# Side-chain swaps in an antibody Fv directed at an ArsR/SmtB transcription factor

The target was an ArsR/SmtB family transcription factor from Pseudomonadota, possibly a single domain of it: MENEDAISALGALAQGTRLDTFRLLVRHEPDGLAAGDIVRQLDVPQNTLSAHLGILARAGLVRSARHSRSIIYRVDLDGLRALTLF

The starting Fv, with its heavy chain (HC) and light chain (LC) each numbered sequentially, was: VH: EVQLQQSGPGLVKPSQTLSLTCAISGDSISNDDYAWNWIRQSPSRGLEWLGRTFFKKKWLNDYAVSVKSRITINPDTSKNQFSLQLNSVTPEDTAVYYCARIYWGDDDDDDDDDEDVWGQGTMVTVSS VL: QAVVTQPASVSGSPGQSITISCTGTSSNDAEMDFVSWYQQHPGKAPKLIIYEVSKRPSGISYRFSGSKSGNTASLTISGLQAEDEANYYCSSQYLVMSFGGGTKVTVL

A model of the two together, with the target as the first chain:
């Protein structure tokens, strides 16, 4: 992991909602959660959570998979391992 | 054939509650492949999604942020219908209100019909 | 605010093809994977013509097609006919439904 990648990942976690989202997804490994379920559990506005999930995904901390009309988010274990070994 | 029939008053005074009902024929409101939506349309703001109710192990609701503090959408399984309540209305709530059944299933097999079914629309005017 | 934006109007001559754009304004690219297109004639409810970017519901003419490049979805109407004159709305249907401002199509 390059320094720039580590800074991006740490920056993505340096916000309360994004940290809460990440920790929630850790607790739901290996199944993950649908984006709508994350919105409901964290009780945050839908637009706000959608933007935060995008930031976490671009930083390599979460990944998503489409399942019909749902998008399931999980921790990106490769990204997390790379960050912890940095 | 699935049909949605709307009912409710077309004139509401400011500060009162707007109440509309959408009756379903040809399908069950408990069909968990679908969500039951309210959408409104005005010349100034165009089409605006208000919220939905749907069944996923229990009845759930999603509401648009702009109306979340004032809106309630309730299923009525015994009458096979769902309702809209919008509290504390102002003239800015004047619009044509639609109910709609929209696909919400978890099945990856998309050969099911994803067609929307919309009600006929109800013009609601908020005025003194 | 609106997640998607559209041009206010597009026109074409009978038999031509026209394209209507729908550009996402959200920072989450996944929102543009669930774009639908609606046609609305005056006095009628919106009618779904394209869902999931490019899929046509049963009964919708092959003259209507949808595509996406980056954050921009497109509706193409080929073989333009007089009855295609209507308002067209794109909708991002990811977590919530959000609608573009609509595009008035005029057949010249």
């Amino acid at each position: 992991m390059e320094n720039e990648d580590a800074i991006s990942a740490l920056g993505a976690l340096a916000q309360g909602t994004r940290l809460d989202t990440f920790r929630l997804l850790v607790r739901h490994e290996p199944d993950g959660l649908a984006a709508g379920d994350i919105v409901r559990q964290l009780d945050v506005p839908q637009n706000t959570l959608s933007a935060h999930l995008g930031i976490l995904a671009r930083a390599g901390l979460v990944r998503s998979a489409r399942h019909s009309r749902s998008i399931i988010y999980r921790v990106d274990l490769d990204g997390l391992r790379a960050l912890t070994l940095f | 054939e699935v049909q949605l029939q709307q009912s409710g008053p077309g004139l509401v005074k400011p500060s009162q509650t707007l109440s509309l009902t959408c009756a379903i024929s040809g399908d069950s409101i408990s069909n968990d492949d679908y969500a039951w939506n309210w959408i409104r349309q005005s010349p100034s703001r165009g089409l605006e999604w208000l919220g939905r109710t749907f069944f996923k192990k229990k009845w759930l609701n999603d509401y648009a942020v702009s109306v979340k503090s004032r809106i309630t959408i309730n299923p009525d399984t015994s009458k096979n219908q769902f309702s809209l309540q919008l509290n504390s209305v102002t003239p800015e709530d004047t619009a044509v209100y639609y109910c709609a059944r929209i696909y919400w299933g978890d099945d990856d097999d998309d050969d099911d019909d994803d067609e929307d079914v919309w009600g006929q629309g109800t013009m609601v005017t908020v005025s003194s | 605010q609106a997640v998607v934006t559209q041009p206010a109007s597009v026109s074409g001559s009978p038999g031509q093809s026209i394209t209507i754009s729908c550009t996402g304004t959200s920072s989450n690219d996944a929102e543009m994977d669930f774009v639908s297109w609606y046609q609305q004639h005056p006095g009628k409810a919106p009618k779904l013509i394209i869902y999931e970017v490019s899929k046509r519901p049963s009964g919708i003419s092959y003259r209507f097609s949808g595509s996406k490049s980056g954050n921009t979805a497109s509706l193409t109407i080929s073989g333009l006919q007089a009855e295609d004159e209507a308002n067209y709305y794109c909708s991002s249907q990811y977590l919530v439904m959000s609608f573009g401002g609509g595009t008035k199509v005029t057949v010249l």

All structures and outcomes here were predicted rather than measured, and real binding may differ.

Candidate 1. Predicted affinity for the target was reduced after LC S26Y. The serine, in CDR-L1, had only grazed the target's helical residue S50, and with tyrosine the complex could not be modelled reliably. A large ring may have been hard to fit where a small hydroxyl group had sat. The starting design remained the parent sequence.

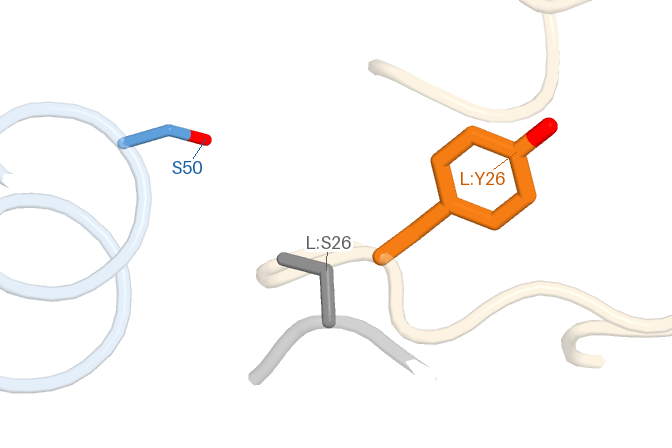
LC S26Y beside target S50, with the old side chain in gray, the new one in orange and target residues in blue. These views use one predicted model apiece and draw its polar contacts as dashes; the text goes by what most predictions agree on, which may be fewer bonds.

Candidate 2. Introducing LC E31V was expected to make binding weaker. This CDR-L1 glutamate had formed a hydrogen bond with target S50, whereas the valine variant had no dependable binding geometry. Valine is shorter and its side chain cannot accept a hydrogen bond, so the loss of a polar partner for S50 was a plausible cause. The swap was dropped.

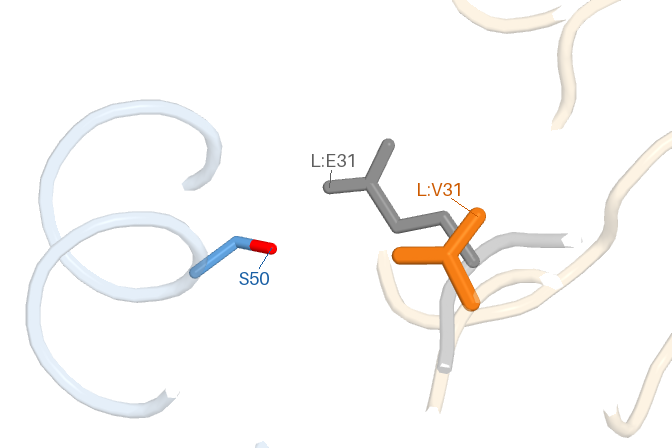
LC E31V shown with target S50.

Candidate 3. Next, HC L60H was examined, and modelled binding was diminished by it. The CDR-H2 leucine had rested against target R40, and the position of the histidine variant was uncertain. Arginine offers a hydrocarbon stem as well as a charged tip, and leucine may have suited that stem better than a flat, polar ring. Leucine was retained.

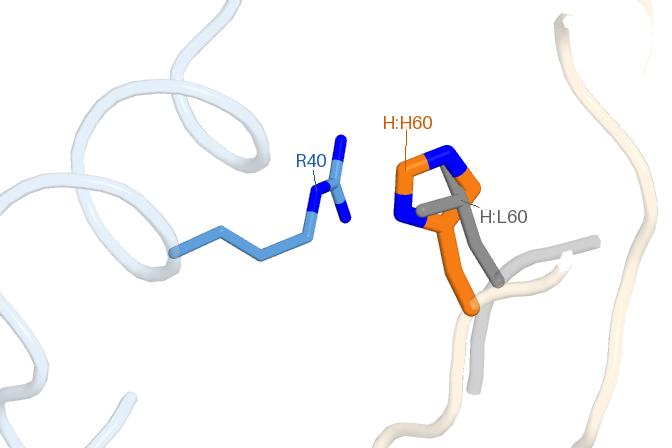
HC L60H shown with target R40.

Candidate 4. HC F54W, D107N and D108F were evaluated together, and the prediction was unfavorable. F54 in CDR-H2 had been at the fringe of target R40. In CDR-H3, D107 had made a backbone hydrogen bond to target S68, and D108 had brushed target H67. The variant yielded no trustworthy complex. It added aromatic bulk and removed negative charge at once, so no single swap could be blamed, and none was kept.

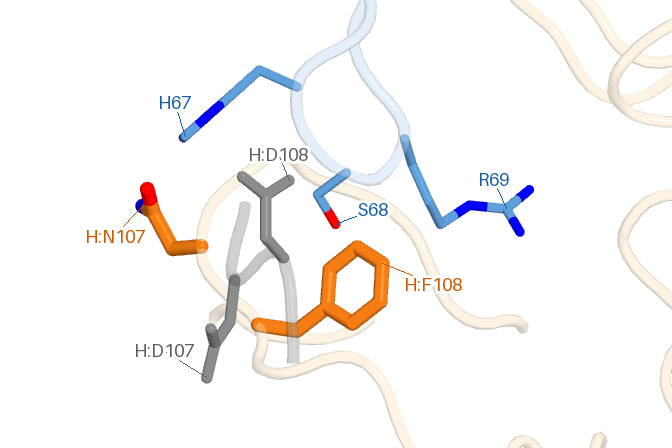
HC D108F and D107N laid onto the earlier design's pose, with target H67, S68 and R69.

Candidate 5. The model estimated that HC L60F, G105L and D108N jointly diminished binding. L60 had leaned on target R40, the backbone of G105 in CDR-H3 had bonded to target S68, and D108 had made only glancing contact with target H67. No clear arrangement emerged for the variant. Glycine permits backbone turns that leucine resists, and phenylalanine is bulkier than leucine, but these possible costs could not be separated. The parent sequence stood.

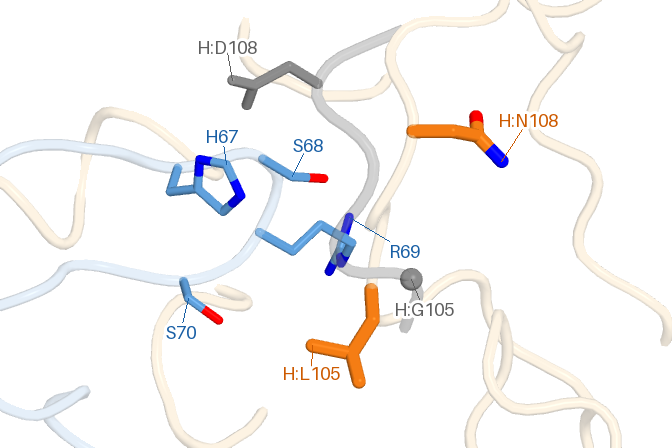
HC G105L and D108N superposed on the earlier design's pose, with target H67, S68, R69 and S70.

Candidate 6. Taken together, HC D107Q, LC S27G and LC N28L appeared in the prediction to disfavor binding. HC D107 and LC S27 had made backbone hydrogen bonds to target S68 and R58, respectively. LC N28, in CDR-L1, had bonded to both the side chain and backbone of target S50 while lying against S50 and G54. The variant could not be placed with confidence. Leucine lacks the amide needed for those bonds, which made N28L a suspect, though an untested one on its own. The set was discarded.

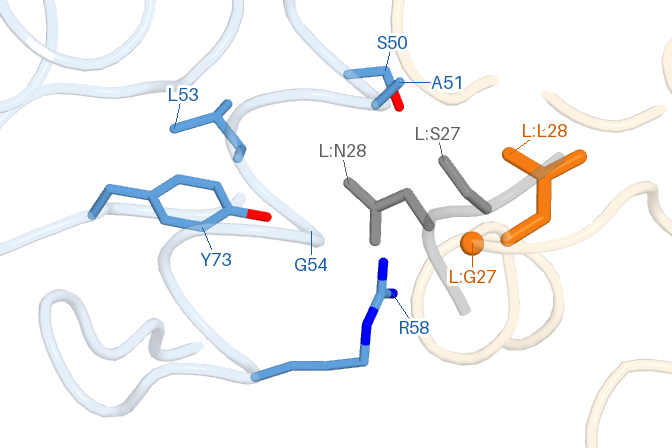
LC N28L and S27G placed on the earlier design's pose, near target S50, G54, R58 and Y73.

Candidate 7. Computed affinity was improved after LC D33E, L95A and V96L. In CDR-L1, D33 had scarcely reached target R66, whereas the longer E33 lay against target I71. In CDR-L3, A95 kept the leucine's contacts with target A35, V39 and Q46, and L96 kept the valine's contact with Q46. Both now also made backbone hydrogen bonds to Q46. Elsewhere, LC S26 bonded to target S50, LC E31 settled against it, and LC E52 gained a salt bridge with target R69. The backbone bonds from HC Y103 to target R69 and from LC S27 to target R58 were lost, as was the contact of LC N28 with target G54. A smaller residue at 95 may have let the loop approach Q46, but credit belonged to the set, which became the parent sequence.

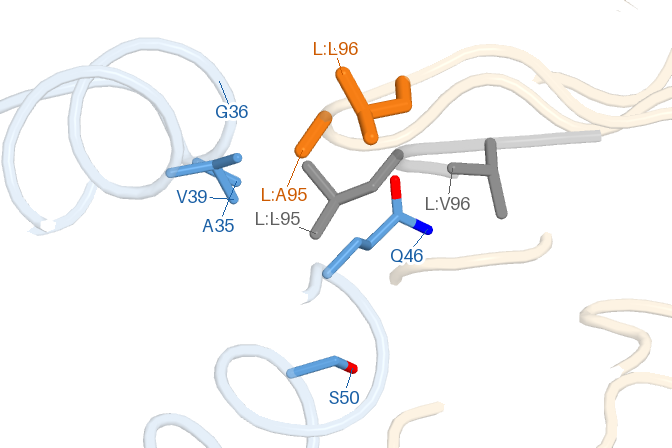
LC L95A and V96L shown with target A35, V39, Q46 and S50.

Candidate 8. Introducing LC Y94D was predicted to make binding much weaker. This CDR-L3 tyrosine had covered target A35, Q46, S50, I71 and Y73 and formed a hydrogen bond with Y73. With aspartate, no credible complex was found. A short, charged side chain would probably leave this partly nonpolar patch uncovered and be costly to bury. Tyrosine stayed.

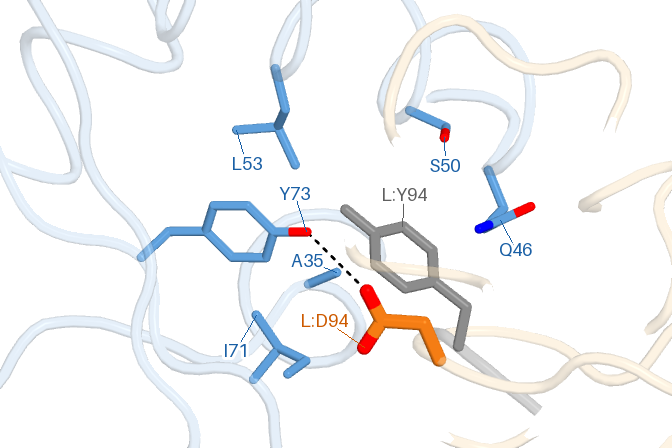
LC Y94D among target A35, Q46, S50, L53, I71 and Y73.

Candidate 9. When LC F34Y was examined, predicted binding was diminished. The CDR-L1 phenylalanine had lain against target R66, R69, S70 and I71. Tyrosine preserved these contacts and reached target S68, bonding to its backbone, while LC E33 gained contact with R66. The added contacts did not explain the decline, although a longer side chain may have fitted this loop less comfortably. The swap was not kept.

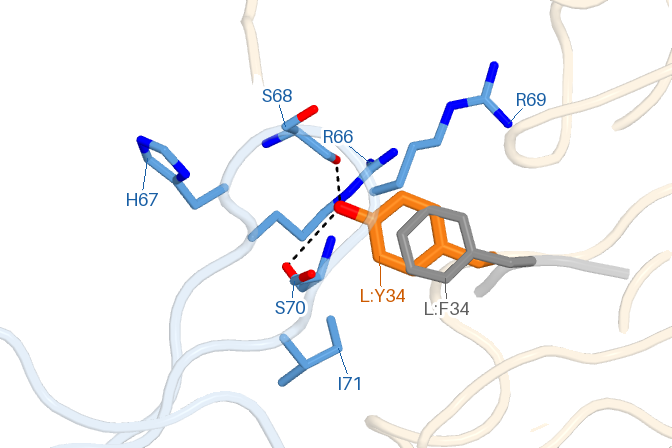
LC F34Y beside target residues R66 through I71.

Candidate 10. HC Y103F, LC E31I and LC Y94V were evaluated as a group, and the computed verdict was strongly unfavorable. HC Y103 in CDR-H3 had rested on target R69, LC E31 had touched and bonded to target S50, and LC Y94 had spanned the patch around target A35 and Y73. The variant had no well-defined placement. Losing the ring at 94 and the carboxylate at 31 echoed candidates 8 and 2, but their shares of the harm were unknown. None of the swaps was carried forward.

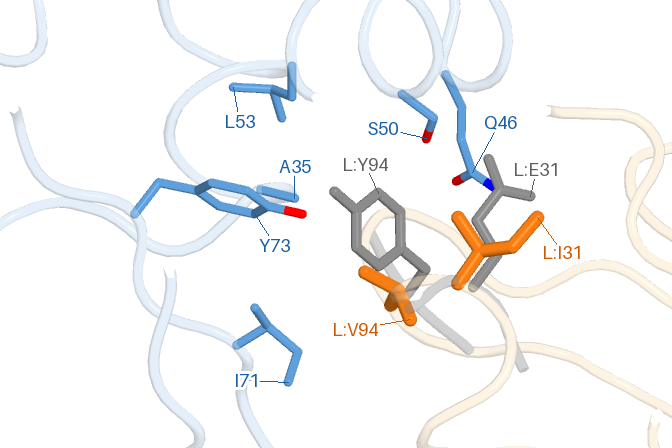
LC Y94V and E31I shown with target A35, Q46, S50, I71 and Y73.

Candidate 11. The model estimated that HC D107G did not appreciably change binding. Glycine made the same backbone hydrogen bond to target S68 as aspartate had, and HC F54 and L60 gained contact with target R40. Because the bond came from the main chain, the carboxylate was apparently dispensable. The parent sequence was left as it was.

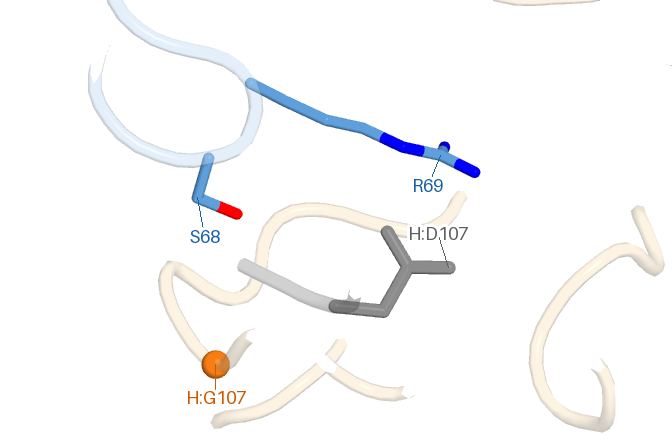
HC D107G shown with target S68 and R69.

Candidate 12. Taken on its own, LC Y94F appeared roughly neutral for predicted binding. Phenylalanine still covered target A35, Q46, S50 and Y73, and it touched L53 in place of I71. The hydrogen bond to Y73 disappeared, along with the bond from LC S26 to target S50 and the salt bridge from LC E52 to target R69. That these losses were tolerated suggested that the ring mattered more than its hydroxyl. The parent sequence kept tyrosine.

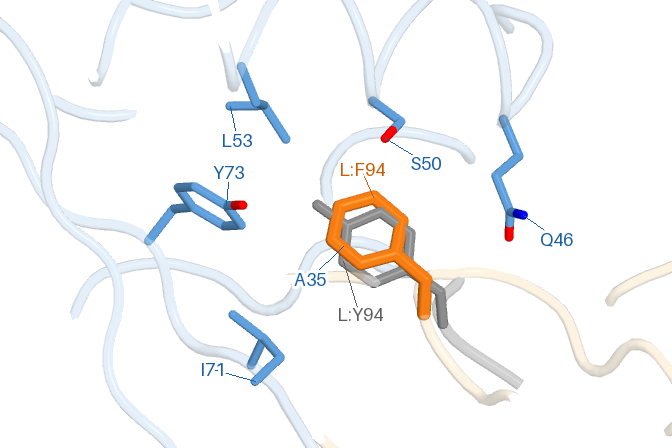
LC Y94F surrounded by target A35, Q46, S50, L53, I71 and Y73.

Candidate 13. Modelled affinity was reduced after HC D106H. Aspartate and histidine at this CDR-H3 position both made a backbone hydrogen bond to target S68, so the local contact offered no explanation. However, LC Y94 lost touch with target Q46, and LC A95 with target V39. The Fv may have shifted slightly, or an acid may have been better suited to the arginine-bearing target loop. Aspartate was retained.

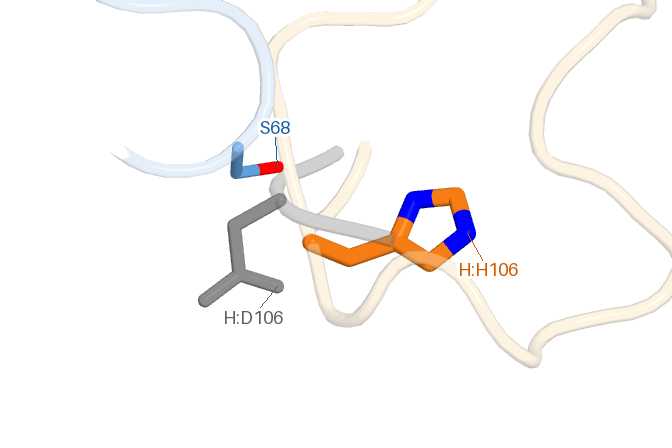
HC D106H shown with target S68.

Candidate 14. Introducing HC Y103T was expected to make binding tighter. Threonine lay against target R69 just as tyrosine had, while HC L60 gained contact with target R40 and LC A30 with target I71. The large ring was evidently not needed for the R69 contact, and removing it may have let the chains settle more closely on the target. This candidate became the parent sequence.

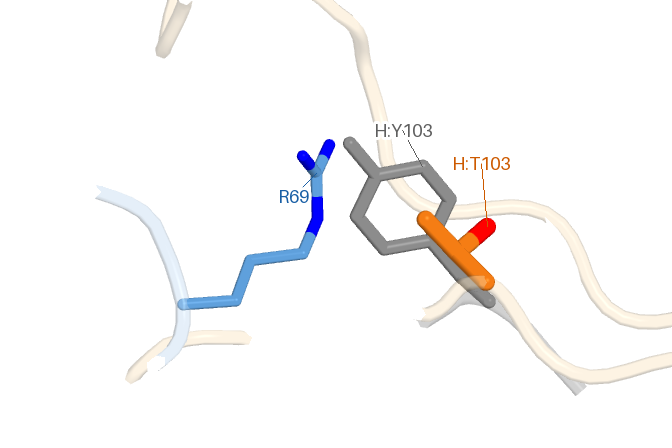
HC Y103T shown with target R69.

Candidate 15. LC Y94R was then examined, and computed binding was sharply diminished by it. In this parent sequence, tyrosine had covered target A35, Q46, S50 and Y73 and bonded to Y73. The arginine variant gave no reliable model of the complex. Charges of either sign had now fared badly where phenylalanine was tolerated, pointing to a need for an uncharged aromatic surface. The swap was rejected.

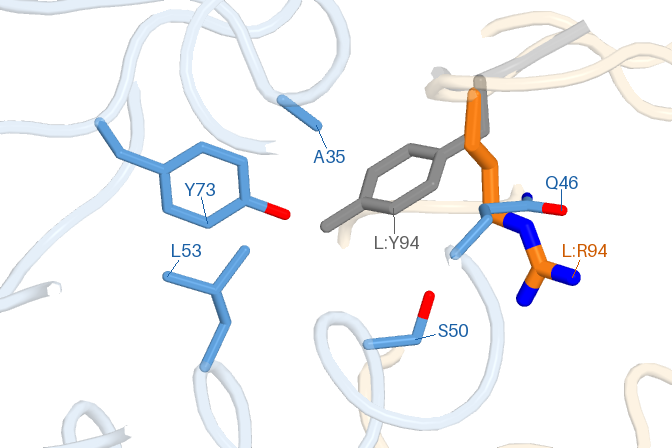
LC Y94R among target A35, Q46, S50, L53 and Y73.

Candidate 16. HC D114P was evaluated, and its predicted effect on binding was about neutral. The CDR-H3 aspartate had formed a salt bridge with target R69, whereas proline made no persistent target contact. LC N28 also lost a hydrogen bond to target Y73, and LC A30 its contact with target I71. The salt bridge seemed to contribute little, as is common for ion pairs that compete with water. The parent sequence was unchanged.

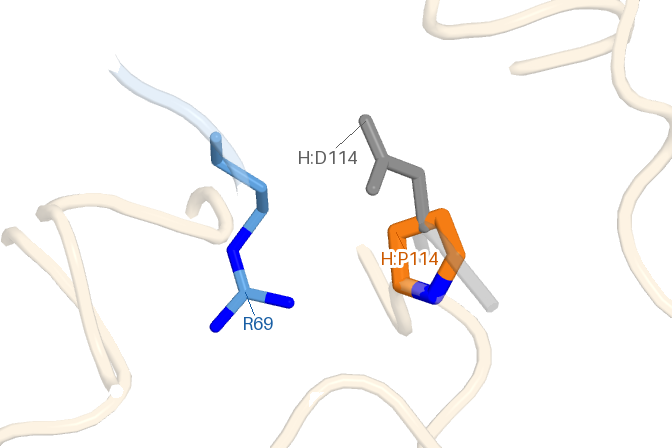
HC D114P shown with target R69.

Candidate 17. The model estimated that HC D107N left binding essentially unchanged. Asparagine preserved the backbone hydrogen bond to target S68, although LC N28 lost its bond to target Y73. As with glycine, the main chain appeared to supply what this position needed. This also cast suspicion on the other swaps in candidate 4, albeit in a different background. Aspartate stayed.

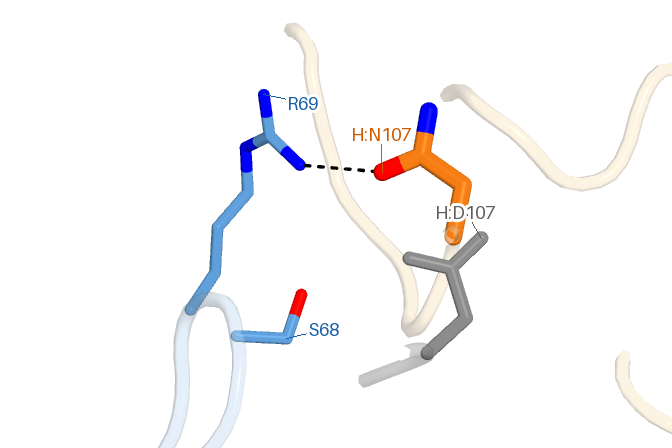
HC D107N shown with target S68 and R69.

Candidate 18. Taken on its own, LC F34V appeared to favor binding in the prediction. Valine maintained the phenylalanine's contacts with target R66, R69, S70 and I71. Around it, HC G105 gained a backbone hydrogen bond to target S70, HC D116 a salt bridge with R69, and LC E52 contact with target S68. The HC D107 bond to S68 was lost, as were the contacts of LC A30 with I71 and LC A95 with target V39. Since the larger tyrosine had fared worse, a compact side chain probably gave the target loop more room between the chains. The swap was adopted.

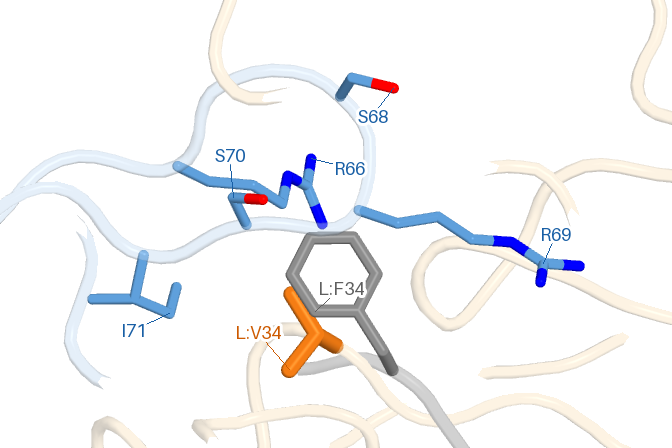
LC F34V beside target R66, S68, R69, S70 and I71.

Candidate 18 was the best design overall, carrying HC Y103T and LC D33E, F34V, L95A and V96L. Its predicted binding was far better than that of the starting Fv, although the modelled interface was only moderately confident.

Its sequence was: VH: EVQLQQSGPGLVKPSQTLSLTCAISGDSISNDDYAWNWIRQSPSRGLEWLGRTFFKKKWLNDYAVSVKSRITINPDTSKNQFSLQLNSVTPEDTAVYYCARITWGDDDDDDDDDEDVWGQGTMVTVSS VL: QAVVTQPASVSGSPGQSITISCTGTSSNDAEMEVVSWYQQHPGKAPKLIIYEVSKRPSGISYRFSGSKSGNTASLTISGLQAEDEANYYCSSQYALMSFGGGTKVTVL

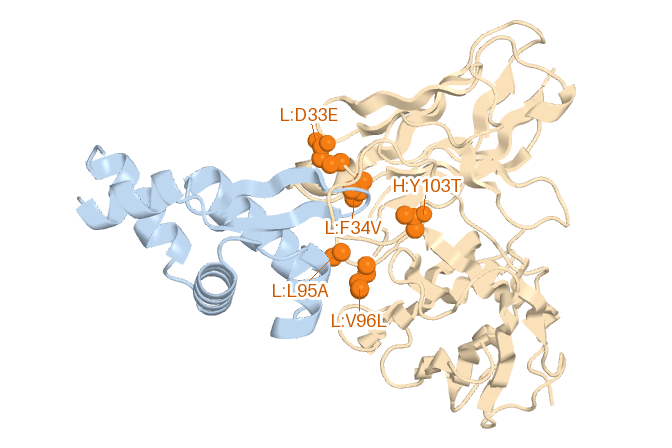
The whole final complex, with the target in pale blue, the binder in pale orange and side chains that differ from the start as orange spheres.

The predictions favored, above all, an aromatic ring at LC 94, tyrosine or phenylalanine, over the target patch around A35, S50 and Y73. Near target S50, they favored keeping the small or polar LC S26, N28 and E31, although N28 was never changed alone. LC A95 and L96 beside target Q46, with LC E33 against target I71, were favored as a set.

At the target segment from R66 to I71, compact side chains were preferred at LC 34 and HC 103, and aspartate was preferred to histidine at HC 106. HC 107 and 114 tolerated the loss of their acids. Leucine at HC 60 suited target R40. Salt bridges from HC K56, D62 and K68 to target D37, R40 and D43, respectively, completed the final model but were not tested.

The predictions argued against charge at LC 94, a nonpolar replacement for LC E31, tyrosine at LC 26 or 34, and histidine at HC 60. They favored close fit over added bulk, even when the bulk brought an extra hydrogen bond.